Edits to a nanobody designed against a Micrococcales polyketide cyclase

The target was a polyketide cyclase from Micrococcales: MSTFNALVITAEPGVPFVDMVREVDAPVADVFRAHTDPALVAQWVGPRELTMKIDSWDPKIGGTWAFTHTDPEGNVYGFRGVFHDVVPNQGIVRTFEFDGFPGHTSLERVELEDLGGRTRIRSHSVFQSQEDRDGMVASGMERGVREGYERMDELLGLRAS

The starting nanobody, numbered sequentially along its chain, was: QVQLQESGGGLVQAGGSLRLSCAASGSTFPPFRMGWYRQAPGKEREFVATITLFGRPKYADSVKGRFTISRDNAKNTVYLQMNSLKPEDTAVYYCAVAVNAFARKEEDFDYWGQGTQVTVSS

Folding the sequences together gives this model.
Amino acid sequence: MSTFNALVITAEPGVPFVDMVREVDAPVADVFRAHTDPALVAQWVGPRELTMKIDSWDPKIGGTWAFTHTDPEGNVYGFRGVFHDVVPNQGIVRTFEFDGFPGHTSLERVELEDLGGRTRIRSHSVFQSQEDRDGMVASGMERGVREGYERMDELLGLRAS
Amino acid sequence: QVQLQESGGGLVQAGGSLRLSCAASGSTFPPFRMGWYRQAPGKEREFVATITLFGRPKYADSVKGRFTISRDNAKNTVYLQMNSLKPEDTAVYYCAVAVNAFARKEEDFDYWGQGTQVTVSS
Repeated sequence: MSTFNALVITAEPGVPFVDMVREVDAPVADVFRAHTDPALVAQWVGPRELTMKIDSWDPKIGGTWAFTHTDPEGNVYGFRGVFHDVVPNQGIVRTFEFDGFPGHTSLERVELEDLGGRTRIRSHSVFQSQEDRDGMVASGMERGVREGYERMDELLGLRAS
Repeated sequence: QVQLQESGGGLVQAGGSLRLSCAASGSTFPPFRMGWYRQAPGKEREFVATITLFGRPKYADSVKGRFTISRDNAKNTVYLQMNSLKPEDTAVYYCAVAVNAFARKEEDFDYWGQGTQVTVSS
């Protein structure tokens, strides 16, 4: 297969939400493990040009997560949050904060829908305001998410890297 | 929408110093990259300096060692300290910002100021 599945992003005016939908040609158990195993997370999350370092990744209720991305110029982008729910093969709820915009935490729900050997990932992110949402989107969110899911496909053996 | 206001330009003798500032208003989200470009009469606009949200500067070779860029993220303001000024530094200096973290080139800058004149007399 030479093409990736589409990433659909919706950022409606007047609400502080971003919704995303992406299908993955792998079972829900594989996709869930890609989100919860830090050794796998480190291989797919984020844009291709950045290197990732996981500082913490404890996917259970009340567990923390934190990582950095470093770009080719040496800028270090830090991210952190707390898991609020982790349901095997079904979904994750967690907070998200970027260290370049401190105090502007968002809440993300990721749901995994079993399509019979394939998975539909739905994410719903709620920001503190539409301005926070718009700033995060403008900062390069779509490229980072799209390249991350492409890297997940490659990690799961669904595409040649 | 982000609006940029430069200040600090003027007339100065060669060897002197000026400090430019540029405040970004209209959004609280800090731009990933802020910087300065300049345009002398009859010349194309050229890169002077940029600084990232995390304080990493870049300079044109012609100003390295003489100019220092800095930023105050709480005020969304960028500064250019220009020391040891030369007549060839005479130009209109433009503030520019890029909101996208992947921005690298002049064409990637989203917002531009109206410019402030710097004139260096010999």

All structures and binding outcomes described here were computed predictions, and none was measured in an experiment.

The first variant, F32Y/R33K/A101T, ranked far worse than the starting nanobody. Originally, F32 in CDR1 lay against target Y77, F98 and S139, and its neighbor R33 formed a salt bridge with target E73. A101 in CDR3 touched target Y77 and shared a backbone hydrogen bond with target S139. The variant could not be placed reliably on the target, so its contacts were unknown, and no single edit could be blamed.

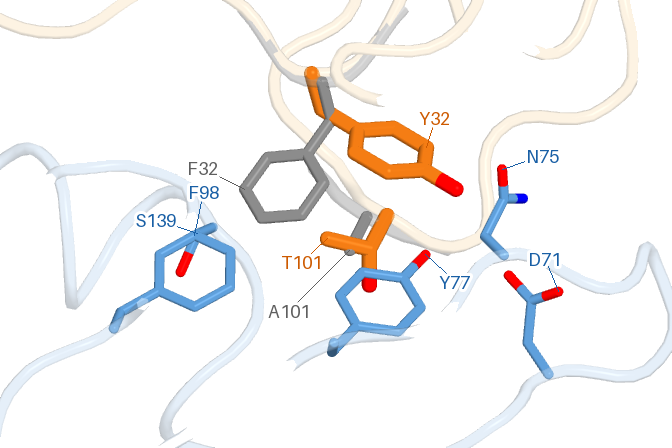
A101T and F32Y overlaid on the earlier pose, with old side chains in gray, new ones in orange and target residues, including Y77, F98 and S139, in blue. The close-ups each come from a single predicted structure, whose polar contacts are dashed; the discussion ignores those that don't recur across predictions.

With F32N alone, predicted binding was much weaker than for the starting design. A small polar amide replaced the ring that had rested against target Y77, F98 and S139, and no dependable binding pose emerged. This suggested that the target's aromatic patch needed a large nonpolar partner at this position.

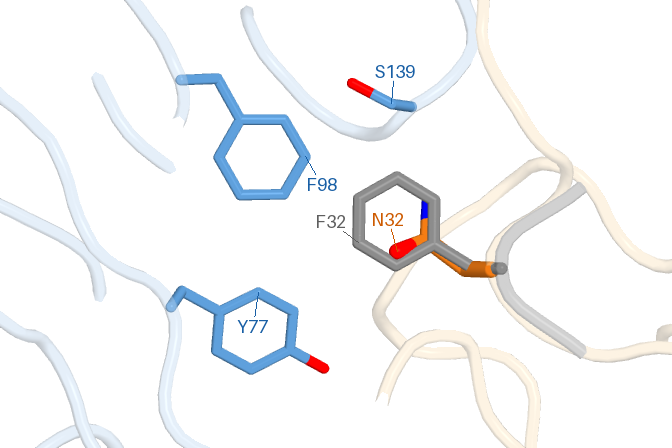
F32N beside target Y77, F98 and S139.

The CDR3 edit V99L left computed binding about the same and was not kept. Valine had only grazed target A138 and S139, whereas the longer leucine settled against A138. Nanobody K58 also gained close contact with target E73, but neither addition brought a clear benefit.

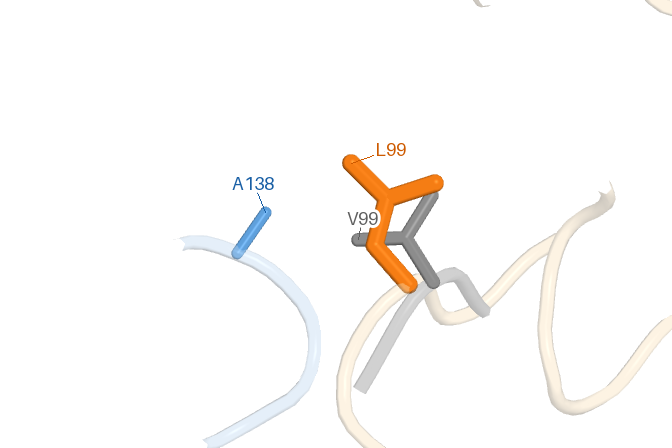
V99L next to target A138.

Computed binding fell sharply from the starting level with F29V/F32L/F102L. In CDR1, F29 had covered target F101, G135, M136 and S139, while F32 met the patch around target Y77 and F98. F102 in CDR3 had lain against target P47, E49, G140 and R143. With smaller aliphatic side chains, the nanobody had no well-defined position on the target. Loss of broad aromatic surfaces was a plausible cause, although the individual effects could not be separated.

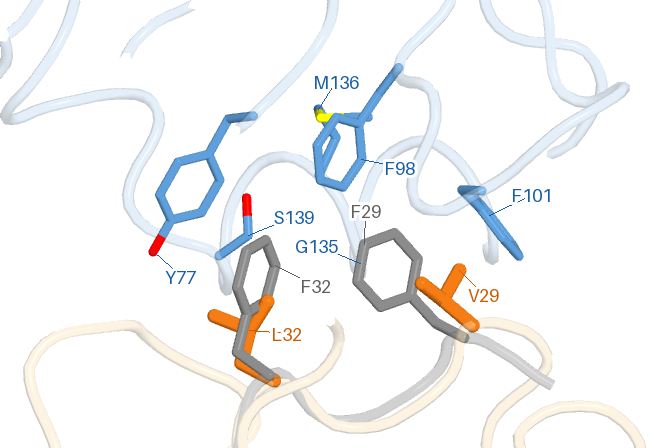
F29V and F32L superimposed on the earlier pose, near target Y77, F98, F101 and M136.

F32H/R33I/F54L also ranked far below the starting design. It put a more polar ring at position 32, removed the charge that had paired with target E73, and replaced the CDR2 ring that had contacted target Y77, F98 and G100. The modelled complex was too uncertain to show new contacts, and any of these edits might have contributed.

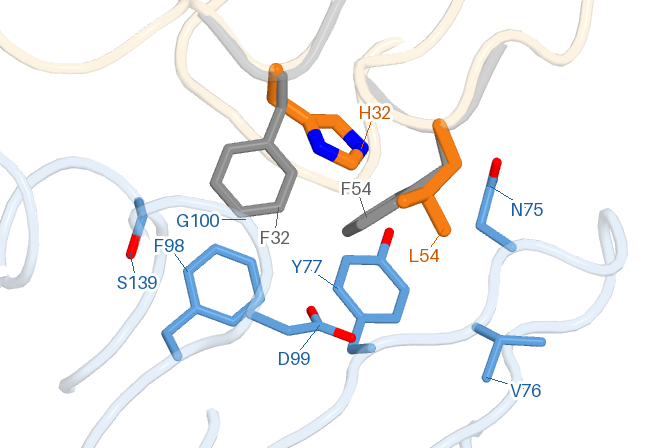
F54L and F32H laid over the earlier pose, near target Y77, F98, G100 and S139.

T52H, in CDR2, was predicted to boost binding. Threonine had touched target N75 and hydrogen-bonded to it. Histidine stayed against N75 and also reached target Y77, forming a hydrogen bond there. Nearby, nanobody F54 gained contact with target D99, and nanobody R56 formed a hydrogen bond to target N75. The larger polar ring appeared to suit this strand of the target, which offered both aromatic surface and hydrogen-bonding groups. The variant became the best design so far.

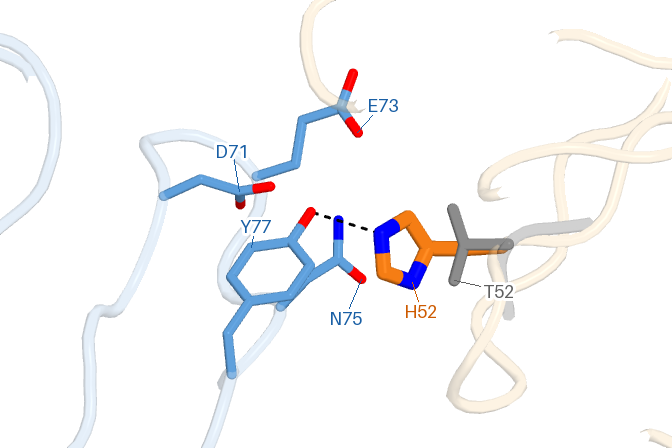
T52H among target D71, E73, N75 and Y77.

Adding A101M to that design made predicted binding stronger, and the edit was carried forward. With H52 present, A101 in CDR3 had retained its backbone hydrogen bond to target S139 but no longer lay against target Y77. Methionine preserved the bond and restored the Y77 contact, probably because its long, flexible, nonpolar side chain could reach a ring that the alanine methyl group no longer met.

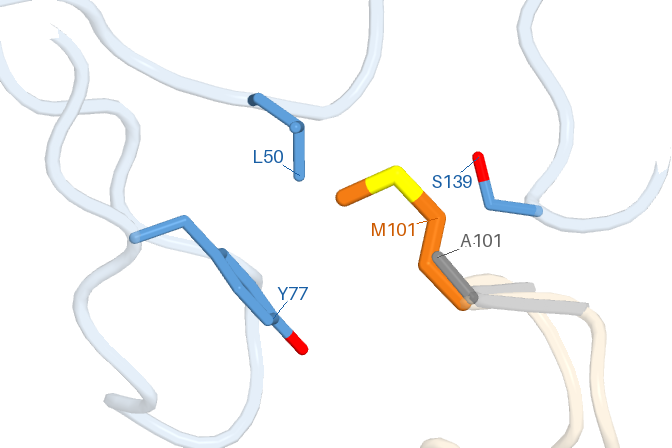
A101M with target L50, Y77 and S139.

The CDR1 variant T28K/F29Y/F32V ranked far worse than the best design so far, T52H/A101M. Position 28 exchanged contact with target F101 for contact with target E131, although the lysine formed no salt bridge. Y29 kept the same target partners as F29, namely F98, F101, G135, M136 and S139. V32, however, lost target F98 and S139 and only skimmed Y77. The contacts pointed to position 32 as the likeliest cause, in line with F32N, but did not exclude the other edits.

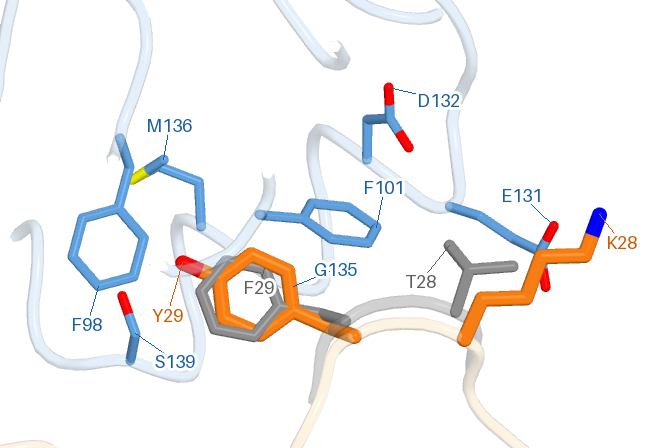
F29Y and T28K near target F98, F101, E131, M136 and S139.

Computed binding went up with P31L/V99L/F109M, and all three edits joined T52H/A101M in the best design so far. L99 again rested on target A138, which valine had scarcely reached. Positions 31 in CDR1 and 109 in CDR3 made no persistent target contact before or after editing. Elsewhere, nanobody T28 gained close contact and hydrogen bonds with target E131, while nanobody F29 lost target F98. Because V99L alone had been neutral in the starting design, an indirect effect on loop shape was possible, but the gain could not be assigned to one edit.

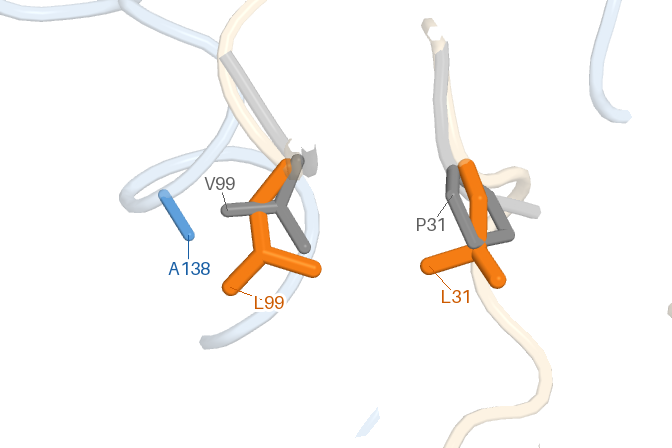
V99L and P31L, shown with target A138.

Against this new design, F32Y/R56K/L99I was predicted to diminish binding. Y32 retained the contacts with target Y77, F98 and S139, and I99 remained against target A138. The clearest change lay in CDR2, where R56 had run along target E73 and G74, hydrogen-bonding to their backbones and to target N75. Lysine kept only the bond to the E73 backbone. Its amine probably could not replace arginine's broad guanidinium group, though the added hydroxyl at position 32 or the altered branching at position 99 might also have carried a cost.

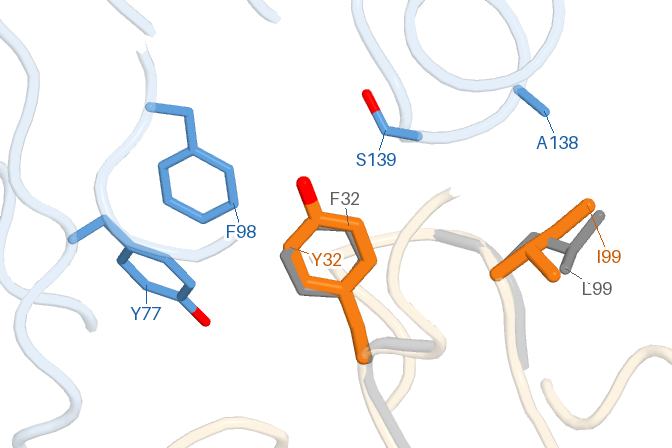
F32Y and L99I beside target Y77, F98, A138 and S139.

F102W ranked worse than the best design so far. The CDR3 phenylalanine had sat against target P47, G140 and R143. Tryptophan kept P47 and R143, extended to target E49 and L50, and hydrogen-bonded to the G140 backbone, while nanobody R56 lost its bond to target N75. The bulkier ring may have shifted the fit elsewhere, since its own added contacts did not explain the decline.

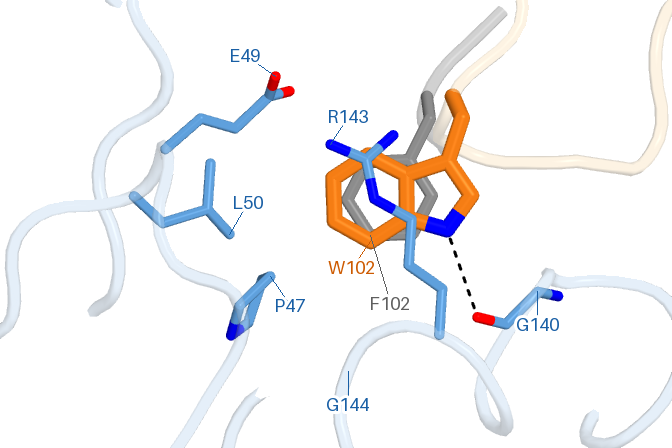
F102W among target P47, E49, L50, G140 and R143.

Predicted binding was also weaker with P30S in CDR1. Proline had pressed against target F101, whereas serine only brushed target F98, G100 and F101. In the same loop, T28 lost its hydrogen bonds to target E131, and F29 lost contact with target S139. Proline restricts the backbone as well as supplying nonpolar surface, so it may have held its neighbors in position.

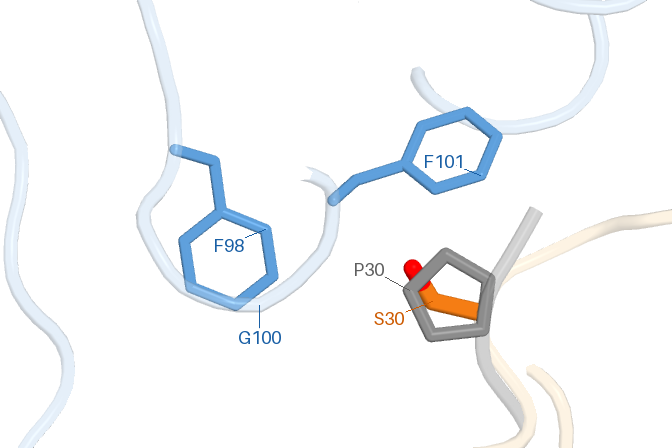
P30S near target F98, G100 and F101.

On its own, F54L lowered computed binding. The CDR2 ring had spanned target V76, Y77, F98 and G100. Leucine kept V76 and Y77 and picked up target N75, but no longer reached F98 or G100. The hydrogen bond from nanobody R56 to N75 also disappeared, raising the possibility that leucine disturbed the neighboring polar contacts.

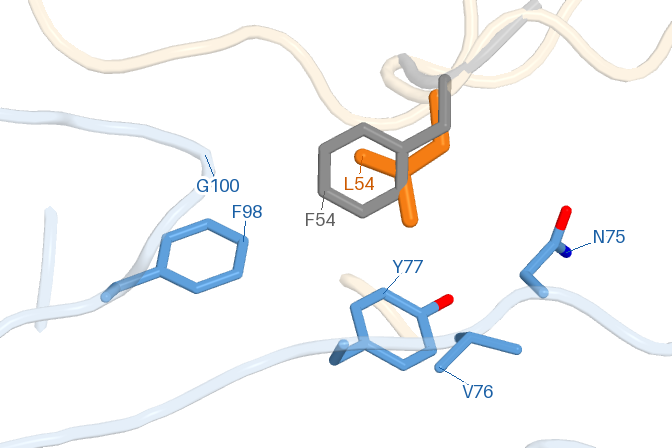
F54L with target N75, V76, Y77, F98 and G100.

F54Y ranked about level with the best design so far and was not adopted. Tyrosine stayed against target V76, Y77 and G100, lost target F98, and added hydrogen bonds to target D99 and the G100 backbone. Nanobody F29 regained target F98 and nanobody H52 bonded to target N75, but nanobody T28 lost its hold on target E131. These gains and losses may have offset each other.

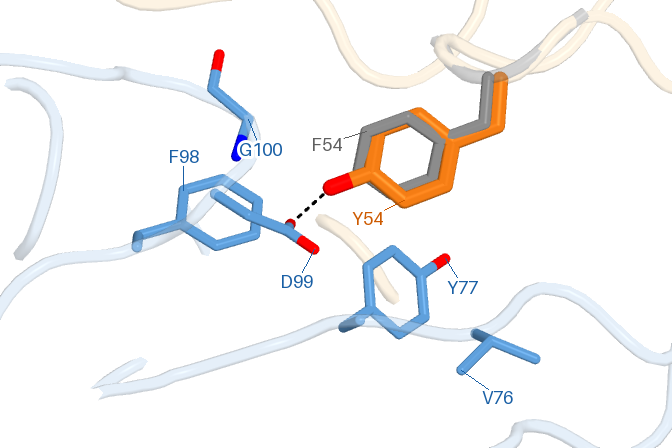
F54Y with target V76, Y77, F98, D99 and G100.

The CDR3 edit N100L made predicted binding much weaker. Both asparagine and leucine made only glancing contact with target A138, S139 and G140, and nanobody F102 lost its contact with G140. These small differences did not account for so large a drop. Asparagine often stabilizes turns, so a role in shaping CDR3 was possible but unconfirmed.

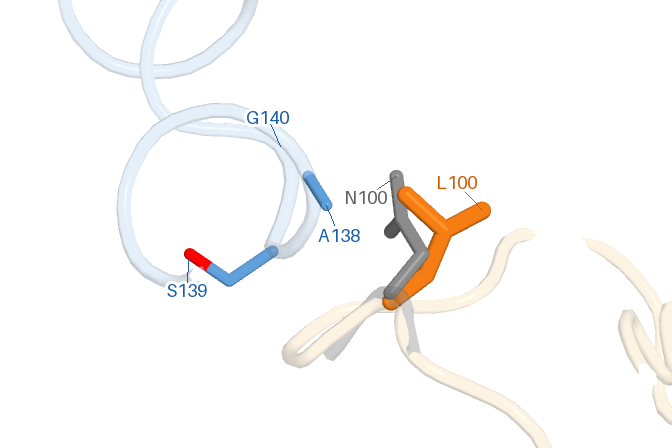
N100L alongside target A138, S139 and G140.

With F54A, computed binding was essentially unchanged, and F54 was retained. Alanine gave up the ring's contacts with target V76, Y77, F98 and G100 and hardly reached target N75, while nanobody T28 lost its contacts with target E131. The contacts did not explain this tolerance. The result did suggest that the ring was dispensable, and that the F54L penalty arose from something particular to leucine.

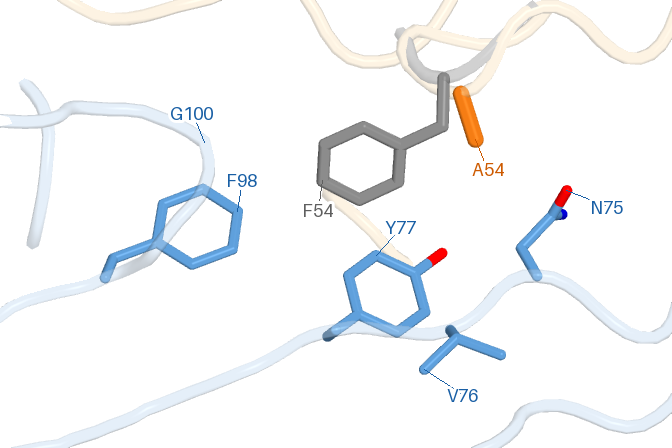
F54A with target N75, V76, Y77, F98 and G100.

The best design overall carried P31L/T52H/V99L/A101M/F109M, ranked far better than the starting nanobody and had a confidently predicted interface. Its sequence was: QVQLQESGGGLVQAGGSLRLSCAASGSTFPLFRMGWYRQAPGKEREFVATIHLFGRPKYADSVKGRFTISRDNAKNTVYLQMNSLKPEDTAVYYCAVALNMFARKEEDMDYWGQGTQVTVSS

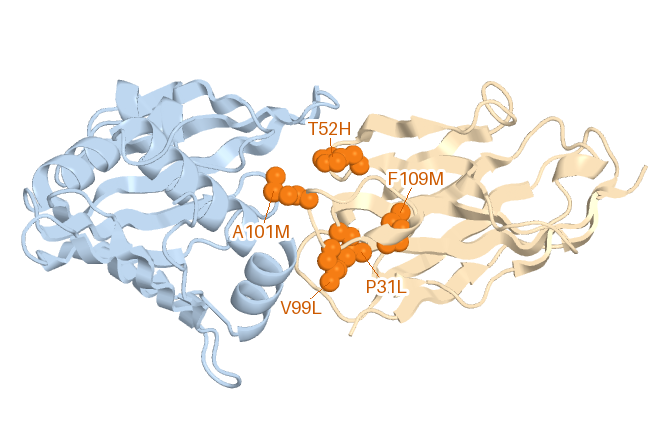
The whole final complex, with the target in pale blue, the nanobody in pale orange and the side chains that differ from the start as orange spheres.

Taken together, the predictions favored a binder that covered the target's aromatic patch at Y77 and F98. Phenylalanine was preferred at nanobody position 32, where every variant with a replacement ranked lower, although only F32N tested the position alone. Histidine at 52 and methionine at 101 each improved predicted binding while reaching target Y77, one with a hydrogen-bonding ring and the other with a long nonpolar chain. Proline at 30, against target F101, was favored over serine, and phenylalanine at 102, against target P47, G140 and R143, over tryptophan.

The favored design also set nanobody F29 and L99 against the target helix spanning G135 to S139, and hydrogen-bonded T28 to target E131. It surrounded the acidic target E73 with the basic nanobody residues R33, R56, K58 and R104, although their separate contributions were not tested. L31, L99 and M109 in the nanobody were beneficial only as a group, and position 54 accepted tyrosine or alanine. The predictions argued against a small polar residue at 32, leucine at 54 or 100, and extra bulk at 102, even where that bulk added contacts.